The target is a membrane lipoprotein, or possibly one domain of it, from an unclassified member of the Caudoviricetes.

Target sequence: MMNKLLILIAALSTPAMAEPVSCDAIGQVAESIMMARQAEQPISKVMALVDGHGMSAVKPLVIEAYKRSSYSTESYQKKAIAEFRNDIELICYEGK

Starting nanobody, numbered sequentially along the chain: EVQLVESGGGVVQPGGSLRLSCAASGSTFSINFMAWYRQAPGKQRELVALINTARFIKSADSVKGRFTISRVNAKDTVYLQMNSLRPEDTALYYCYMLKITLKDLDEYWGQGTLVTVSS

A model of the two together, with the target as the first chain:
Amino acid sequence: MMNKLLILIAALSTPAMAEPVSCDAIGQVAESIMMARQAEQPISKVMALVDGHGMSAVKPLVIEAYKRSSYSTESYQKKAIAEFRNDIELICYEGK
Amino acid sequence: EVQLVESGGGVVQPGGSLRLSCAASGSTFSINFMAWYRQAPGKQRELVALINTARFIKSADSVKGRFTISRVNAKDTVYLQMNSLRPEDTALYYCYMLKITLKDLDEYWGQGTLVTVSS
Repeated sequence: MMNKLLILIAALSTPAMAEPVSCDAIGQVAESIMMARQAEQPISKVMALVDGHGMSAVKPLVIEAYKRSSYSTESYQKKAIAEFRNDIELICYEGK
Repeated sequence: EVQLVESGGGVVQPGGSLRLSCAASGSTFSINFMAWYRQAPGKQRELVALINTARFIKSADSVKGRFTISRVNAKDTVYLQMNSLRPEDTALYYCYMLKITLKDLDEYWGQGTLVTVSS
């Protein structure tokens, strides 16, 4: 988990982008993915959206989100989303 | 229900500039991605650039350094500044939004604004 996520965060943070990518921006990508997981969207639909938007680099992040449980109550869903986002942001900050 | 209204298309000479705007009505300031796609006659629709509410940006290689996407979250409005325009940039430009909620992923498309780059 950690080595693959470190590689992902480094790839998303590289200066190959015109502007540096903030950890807040990467965190919202993670939040969005876990929201789709908590909405019980099929992983194949999320992967197709990622491919269609030229975002194939985040596929490992989708996989990590879908390994986690989904919940039926909104409070548990929000907690799962916040925890996943914080884990990814932590990795982002560690790599800076 | 979100409706997307594009503006700013037109006819320009090569090397010219245009600024496209897209306002989302009916939005609730939710987490979303907004994007510009374009479709030239006889070709498939392609991503030009996308931006999320925290300003994560991805642009197509063909427009990097020439096009800049930006947004104003308070207005749910996305912009595309197009500089150094080339004839191959001629296309119908579509605004797109992916609204992400705990219930679903909702996709919205504008009707498009035409950009023509001709000498």

All structures and binding effects here are predictions rather than measurements, and they may be mistaken.

Round 1 makes the mutation F56R in the nanobody's CDR2, and predicted binding is greatly reduced. The phenylalanine lies against the target's L12, V21, A25, V29 and M55, whereas the arginine variant cannot be docked with confidence. This nonpolar patch probably offers too little compensation for burying a charge. The starting sequence remains the working design.

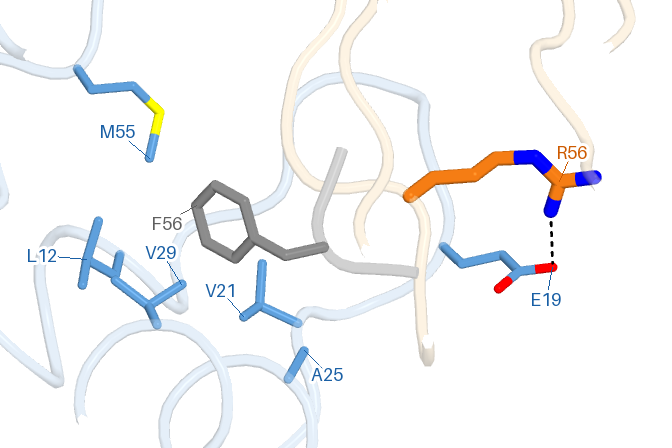
F56R among target L12, V21, A25, V29 and M55, with the old side chain in gray, the new one in orange and the target's residues in blue. Here and below, any dashes link polar atoms that lie close in one sampled model; the text counts only contacts that most of the models share.

Round 2 introduces D104G in CDR3, giving a better predicted binder. The aspartate forms a hydrogen bond to target Q41 and a salt bridge to K45, while glycine only grazes A39 and Q41. Nearby, the nanobody's L102 gains contact with target Q77. Glycine may let the loop settle more comfortably, outweighing the lost polar bonds. D104G joins the working design.

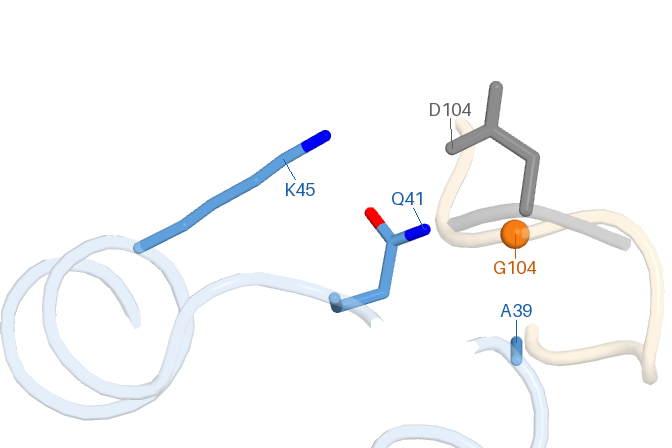
D104G beside target A39, Q41 and K45.

With I57T in CDR2, round 3 sees computed binding go down. The isoleucine only brushes target E19, and threonine makes no lasting contact with the target. So small a change at the interface does not explain the result, and I57 stays.

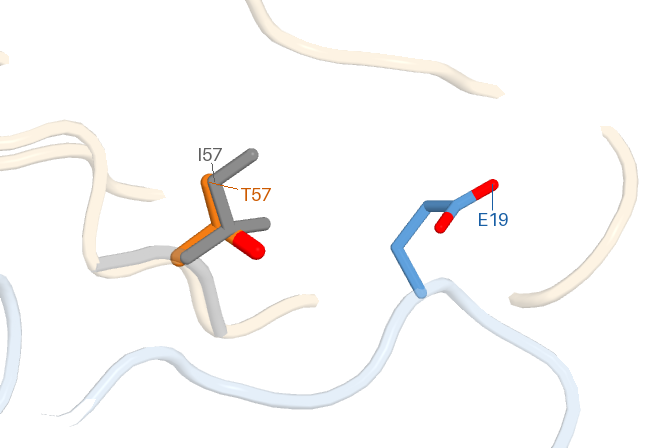
I57T near target E19.

Round 4 tries G104L, which yields a much poorer predicted binder. Leucine skims target A39 and Q41 just as glycine does, and the nanobody's L102 loses its contact with target Q77. That contact is missing with both aspartate and leucine at 104, suggesting that the loop benefits from glycine's small size or backbone freedom. G104 is kept.

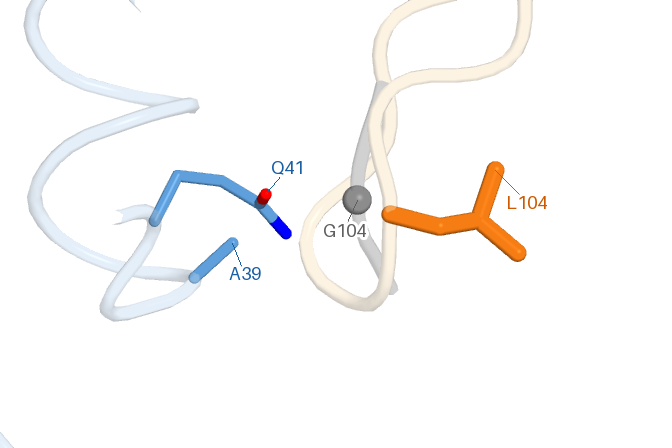
G104L beside target A39 and Q41.

In round 5, N52Y in CDR2 sharply reduces predicted binding. The asparagine rests against target Q28 and hydrogen bonds to it, but no reliable complex emerges with tyrosine. A large ring probably does not fit where this short amide approaches the target helix, so the working design retains N52.

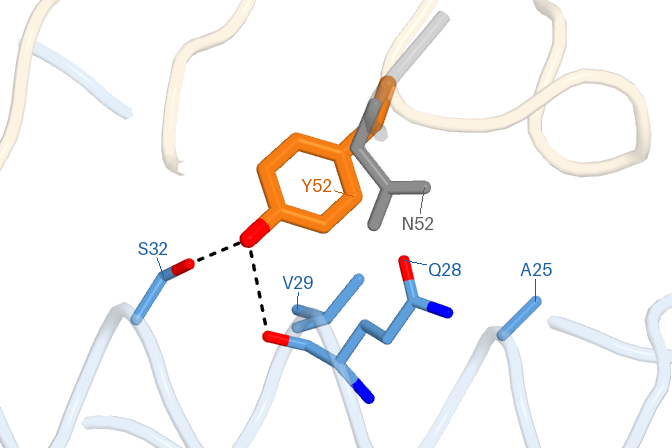
N52Y with target A25, Q28, V29 and S32.

Round 6 places I100Q in CDR3, and computed binding goes far down. Both side chains touch target S32 and M35, and glutamine adds hydrogen bonds to the side chain and backbone of S32. The nanobody's L102 meanwhile shifts from target Q77 to K78. The new bonds may not repay the cost of stripping water from an amide and replacing a nonpolar partner for methionine. I100 remains.

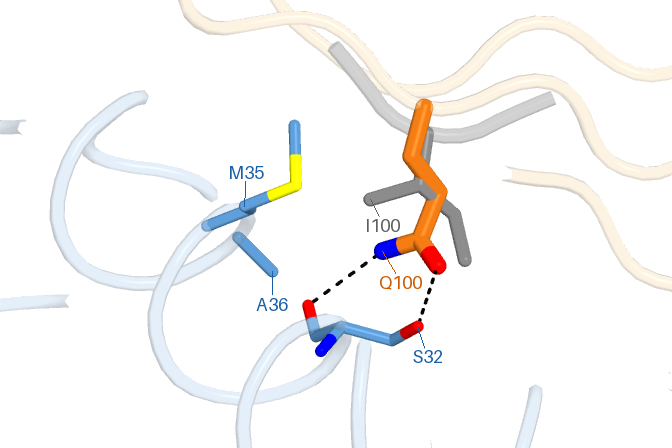
I100Q with target S32, M35 and A36.

A54V, in CDR2, makes a poorer predicted binder in round 7. Alanine sits against target D24, A25 and Q28, and its backbone hydrogen bonds to Q28. Valine loses that bond and the D24 contact, although the nanobody's F33 now reaches target S32. The branched side chain likely holds the loop slightly away from the helix, and alanine is retained.

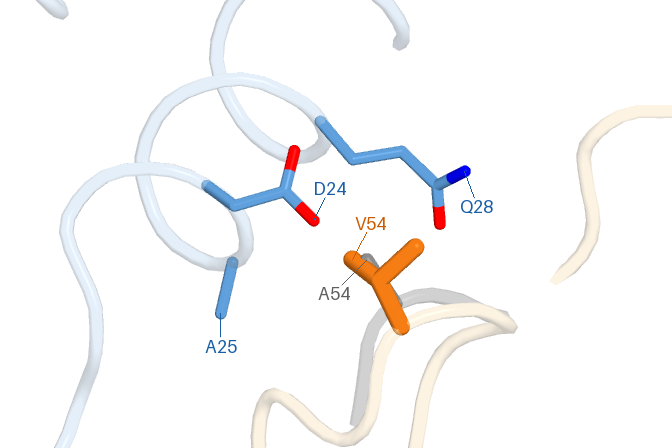
A54V against target D24, A25 and Q28.

Round 8 tests F56G, and predicted binding is heavily reduced. Glycine has no side chain to cover target L12, V21, A25, V29 and M55, and the variant finds no dependable binding position. Since removing the ring and replacing it with a charged group both do badly, nonpolar bulk appears to be what matters. F56 stays.

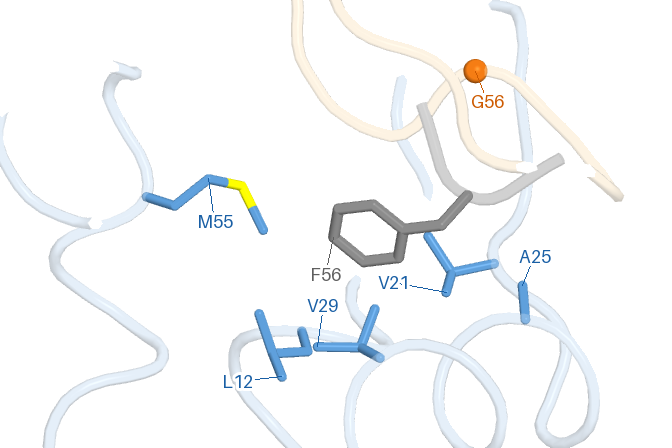
F56G, laid onto the earlier design's pose, with target L12, V21, A25, V29 and M55.

The mutation in round 9 is L50R in CDR2, and the result is a far poorer predicted binder. Leucine nestles against target M55, while arginine leaves the arrangement of the complex uncertain. A long, charged side chain is probably a poor match for this close, nonpolar contact. The working design keeps L50.

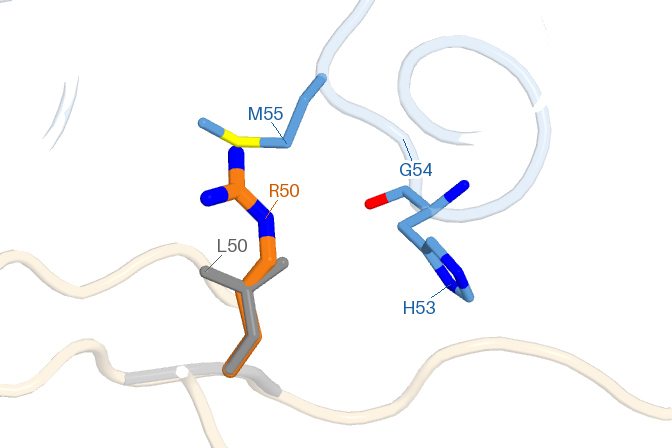
L50R, laid onto the earlier design's pose, with target H53, G54 and M55.

Round 10 brings K58V to CDR2, and predicted binding is improved. Lysine lies along target M55, whereas valine meets the neighboring G54. The nanobody's F33 gains contacts with target S32 and M55, though its N52 no longer rests against target Q28. A shorter, uncharged residue may let the nanobody sit more snugly around M55. K58V is carried forward.

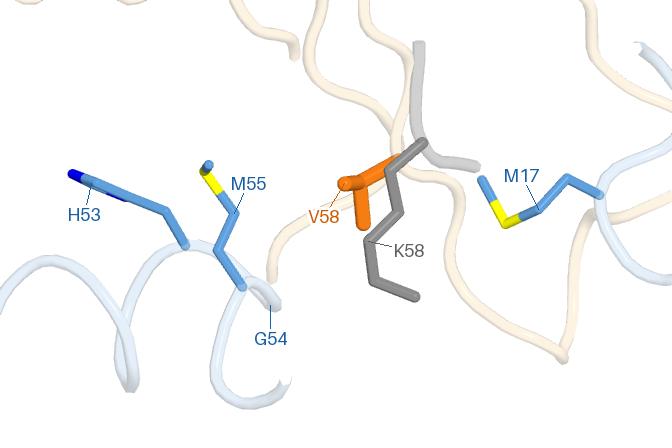
K58V with target M17, H53, G54 and M55.

In round 11, T53E in CDR2 leaves predicted binding essentially unchanged. The backbone hydrogen bond to target Q28 survives, and glutamate adds a side-chain bond to the same residue. The nanobody's I31 trades contact with target Q28 for S32 and M35. Position 53 seems to work mainly through its backbone, which either residue supplies. The working design keeps threonine at this point.

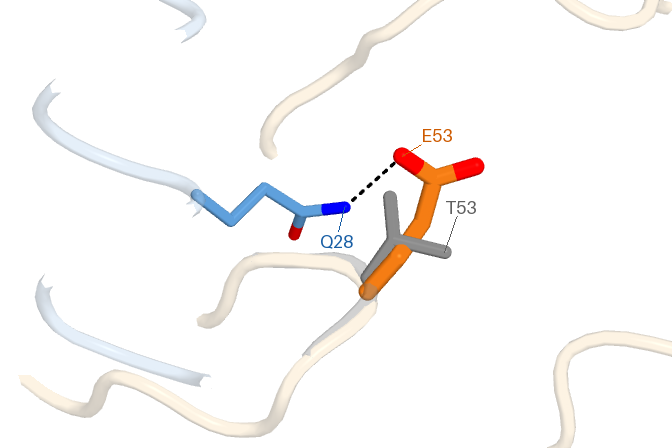
T53E beside target Q28.

Round 12 makes N52D, and computed binding goes down. Asparagine hydrogen bonds to target Q28, but aspartate has only glancing contact with A25, Q28 and V29. The nanobody's T53 and A54 also lose their backbone bonds to Q28, and A54 leaves target D24. Aspartate is similar in size but charged, and lacks the amide's hydrogen bond donor, which may unsettle the whole turn. N52 stays.

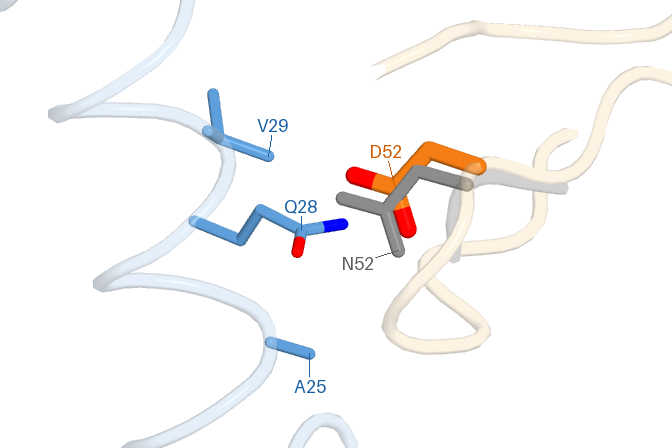
N52D with target A25, Q28 and V29.

Round 13 combines A54D and I57Y in CDR2 with L102S in CDR3, and predicted binding is greatly reduced. Beforehand, A54 fits against target D24, A25 and Q28, I57 just reaches M17, and L102 touches M35, E74 and Q77. Afterward, no trustworthy complex forms in the model. Aspartate could crowd the helix and repel target D24, and serine gives up nonpolar surface, but the individual effects cannot be separated. None of these mutations is kept.

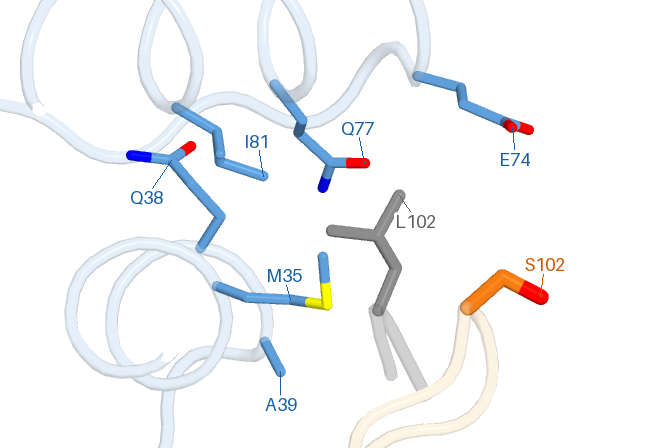
L102S, laid onto the earlier design's pose, with target M35, Q38, A39, E74, Q77 and I81.

N52F makes a much poorer predicted binder in round 14. Phenylalanine cannot reproduce asparagine's hydrogen bond to target Q28, and the variant has no well-defined binding position. With tyrosine and aspartate also faring worse, this site appears to need a side chain that is both compact and neutral. N52 again remains.

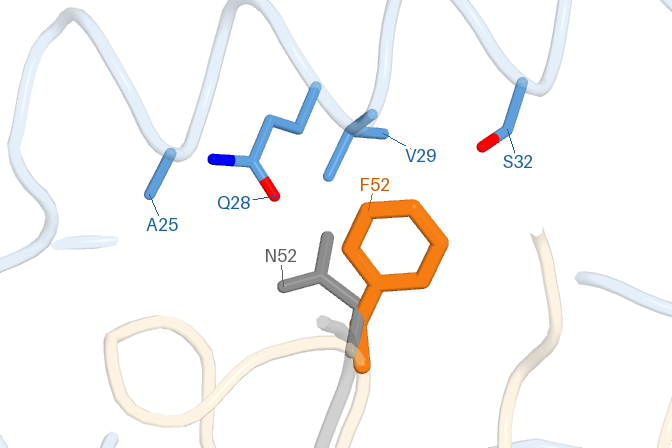
N52F with target A25, Q28, V29 and S32.

Round 15 applies I31L in CDR1, T53E in CDR2 and Y96H in CDR3, and computed binding goes up. Leucine keeps isoleucine's contacts with target Q28 and E31 and extends them to S32 and M35. Glutamate preserves the backbone bond to target Q28, and histidine, like tyrosine, both touches and hydrogen bonds to target H53. Elsewhere, the nanobody's F33 gains contact with target V29, L98 with H53 and L105 with L49, while Y37 loses its bond to H53.

Broader nonpolar contact may account for the gain. T53E alone made no appreciable difference, which points toward I31L, Y96H or the combination without singling out either mutation. All three enter the working design.

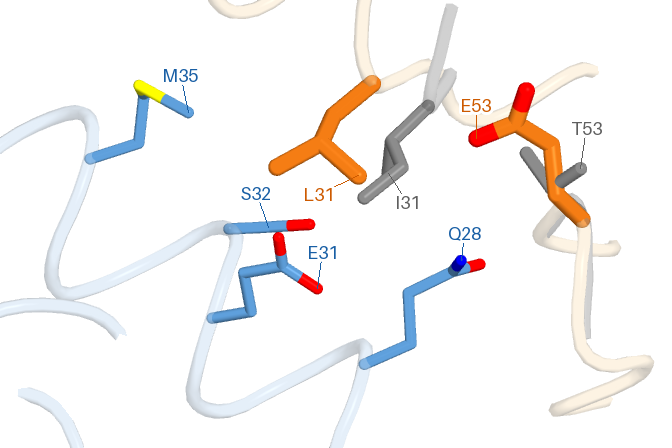
I31L and T53E with target Q28, E31, S32 and M35.

With L50W in round 16, predicted binding is severely reduced. Leucine now fits against both H53 and M55 of the target, and the tryptophan variant cannot be placed reliably. Tryptophan is largely nonpolar, so its result alongside arginine's suggests that space here is limited. L50 is retained.

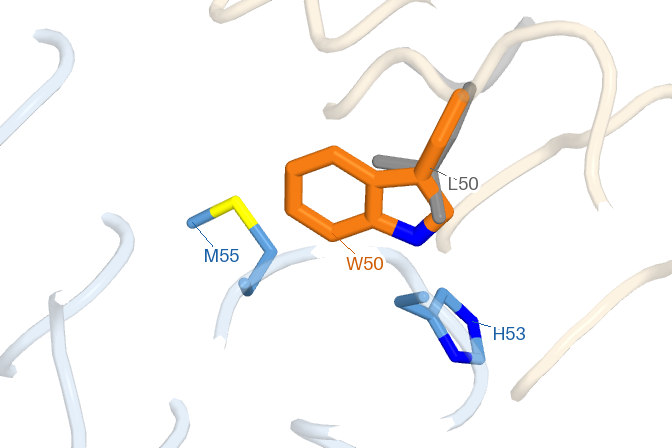
L50W against target H53 and M55.

Round 17 joins L31V and F33Q in CDR1 with T101N in CDR3, producing a far poorer predicted binder. L31 spans target Q28, E31, S32 and M35, F33 covers V29, S32 and M55, and T101 only brushes M35 and A39. The variant yields no convincing complex. Shortening the leucine and replacing the ring with an amide could each thin the nonpolar interface, but no single mutation can be blamed. The working design is unaltered.

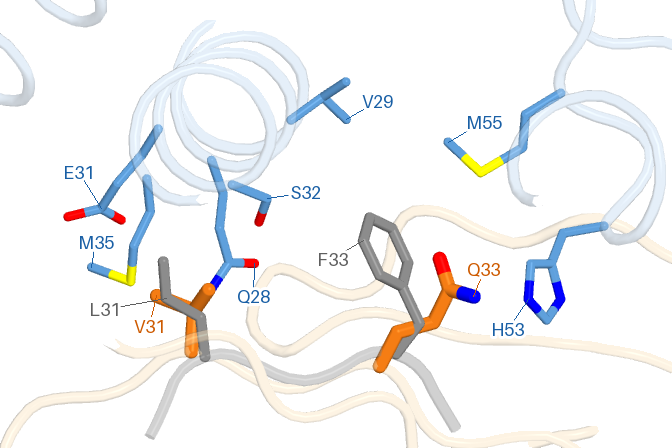
L31V and F33Q with target Q28, V29, E31, S32, M35, H53 and M55.

Round 18 makes L105G in CDR3, and computed binding goes steeply down. Leucine lies against target Q41, K45 and L49, and with glycine the binding position becomes uncertain. Unlike its neighbor at 104, this position seems to need a substantial side chain, probably to cover L49 and the carbon stems of the polar residues. L105 stays.

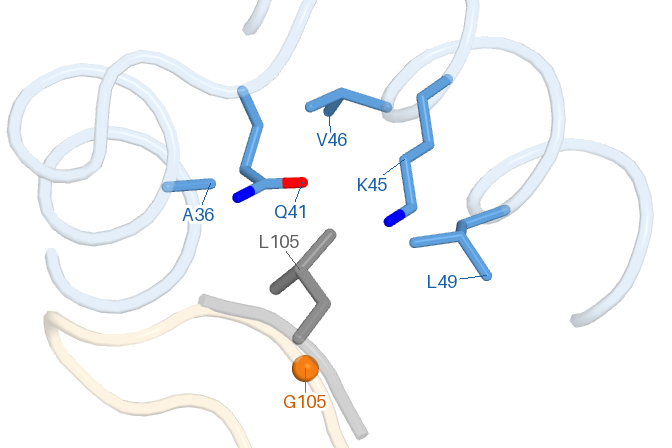
L105G with target A36, Q41, K45, V46 and L49.

The best design is the one reached in round 15, carrying I31L, T53E, K58V, Y96H and D104G. It is a far better predicted binder than the starting nanobody, and its interface is modelled with confidence.

Final sequence: EVQLVESGGGVVQPGGSLRLSCAASGSTFSLNFMAWYRQAPGKQRELVALINEARFIVSADSVKGRFTISRVNAKDTVYLQMNSLRPEDTALYYCHMLKITLKGLDEYWGQGTLVTVSS

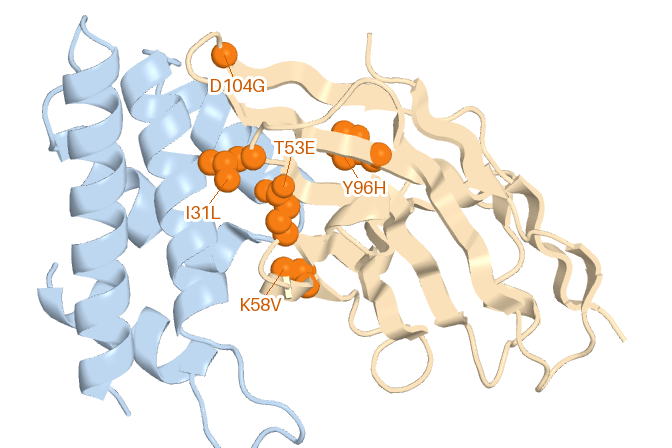
The whole final complex, with the target in pale blue, the nanobody in pale orange and the side chains that differ from the start as orange spheres.

For this target, the predictions favor well-fitted nonpolar side chains across the interface. The nanobody's F56 supplies a ring for the patch around target V21, V29 and M55. Medium-sized aliphatic residues suit binder positions 50, 100 and 105, facing target M55, M35 and L49 respectively, and valine is preferred to lysine at 58. The nanobody's L31, F33, L98 and L102 extend this surface, though their individual contributions are untested.

The favored polar contacts center on target Q28 and H53. Beside Q28, the binder does best with a compact, neutral asparagine at 52 and a small alanine at 54, with backbone hydrogen bonds from 53 and 54; either threonine or glutamate serves at 53. The nanobody's H96 bonds to target H53, and its framework Y37 to the backbone of target G52. Glycine is the preferred residue at binder position 104, even at the cost of a salt bridge.

The predictions argue against arginine at binder positions 50 and 56, aspartate at 52, added bulk at 50, 52, 54 or 104, threonine at 57, and removal of the side chain at 56 or 105. They also discourage exchanging the nonpolar contact at 100 for an amide, since extra hydrogen bonds do not by themselves make a better predicted binder.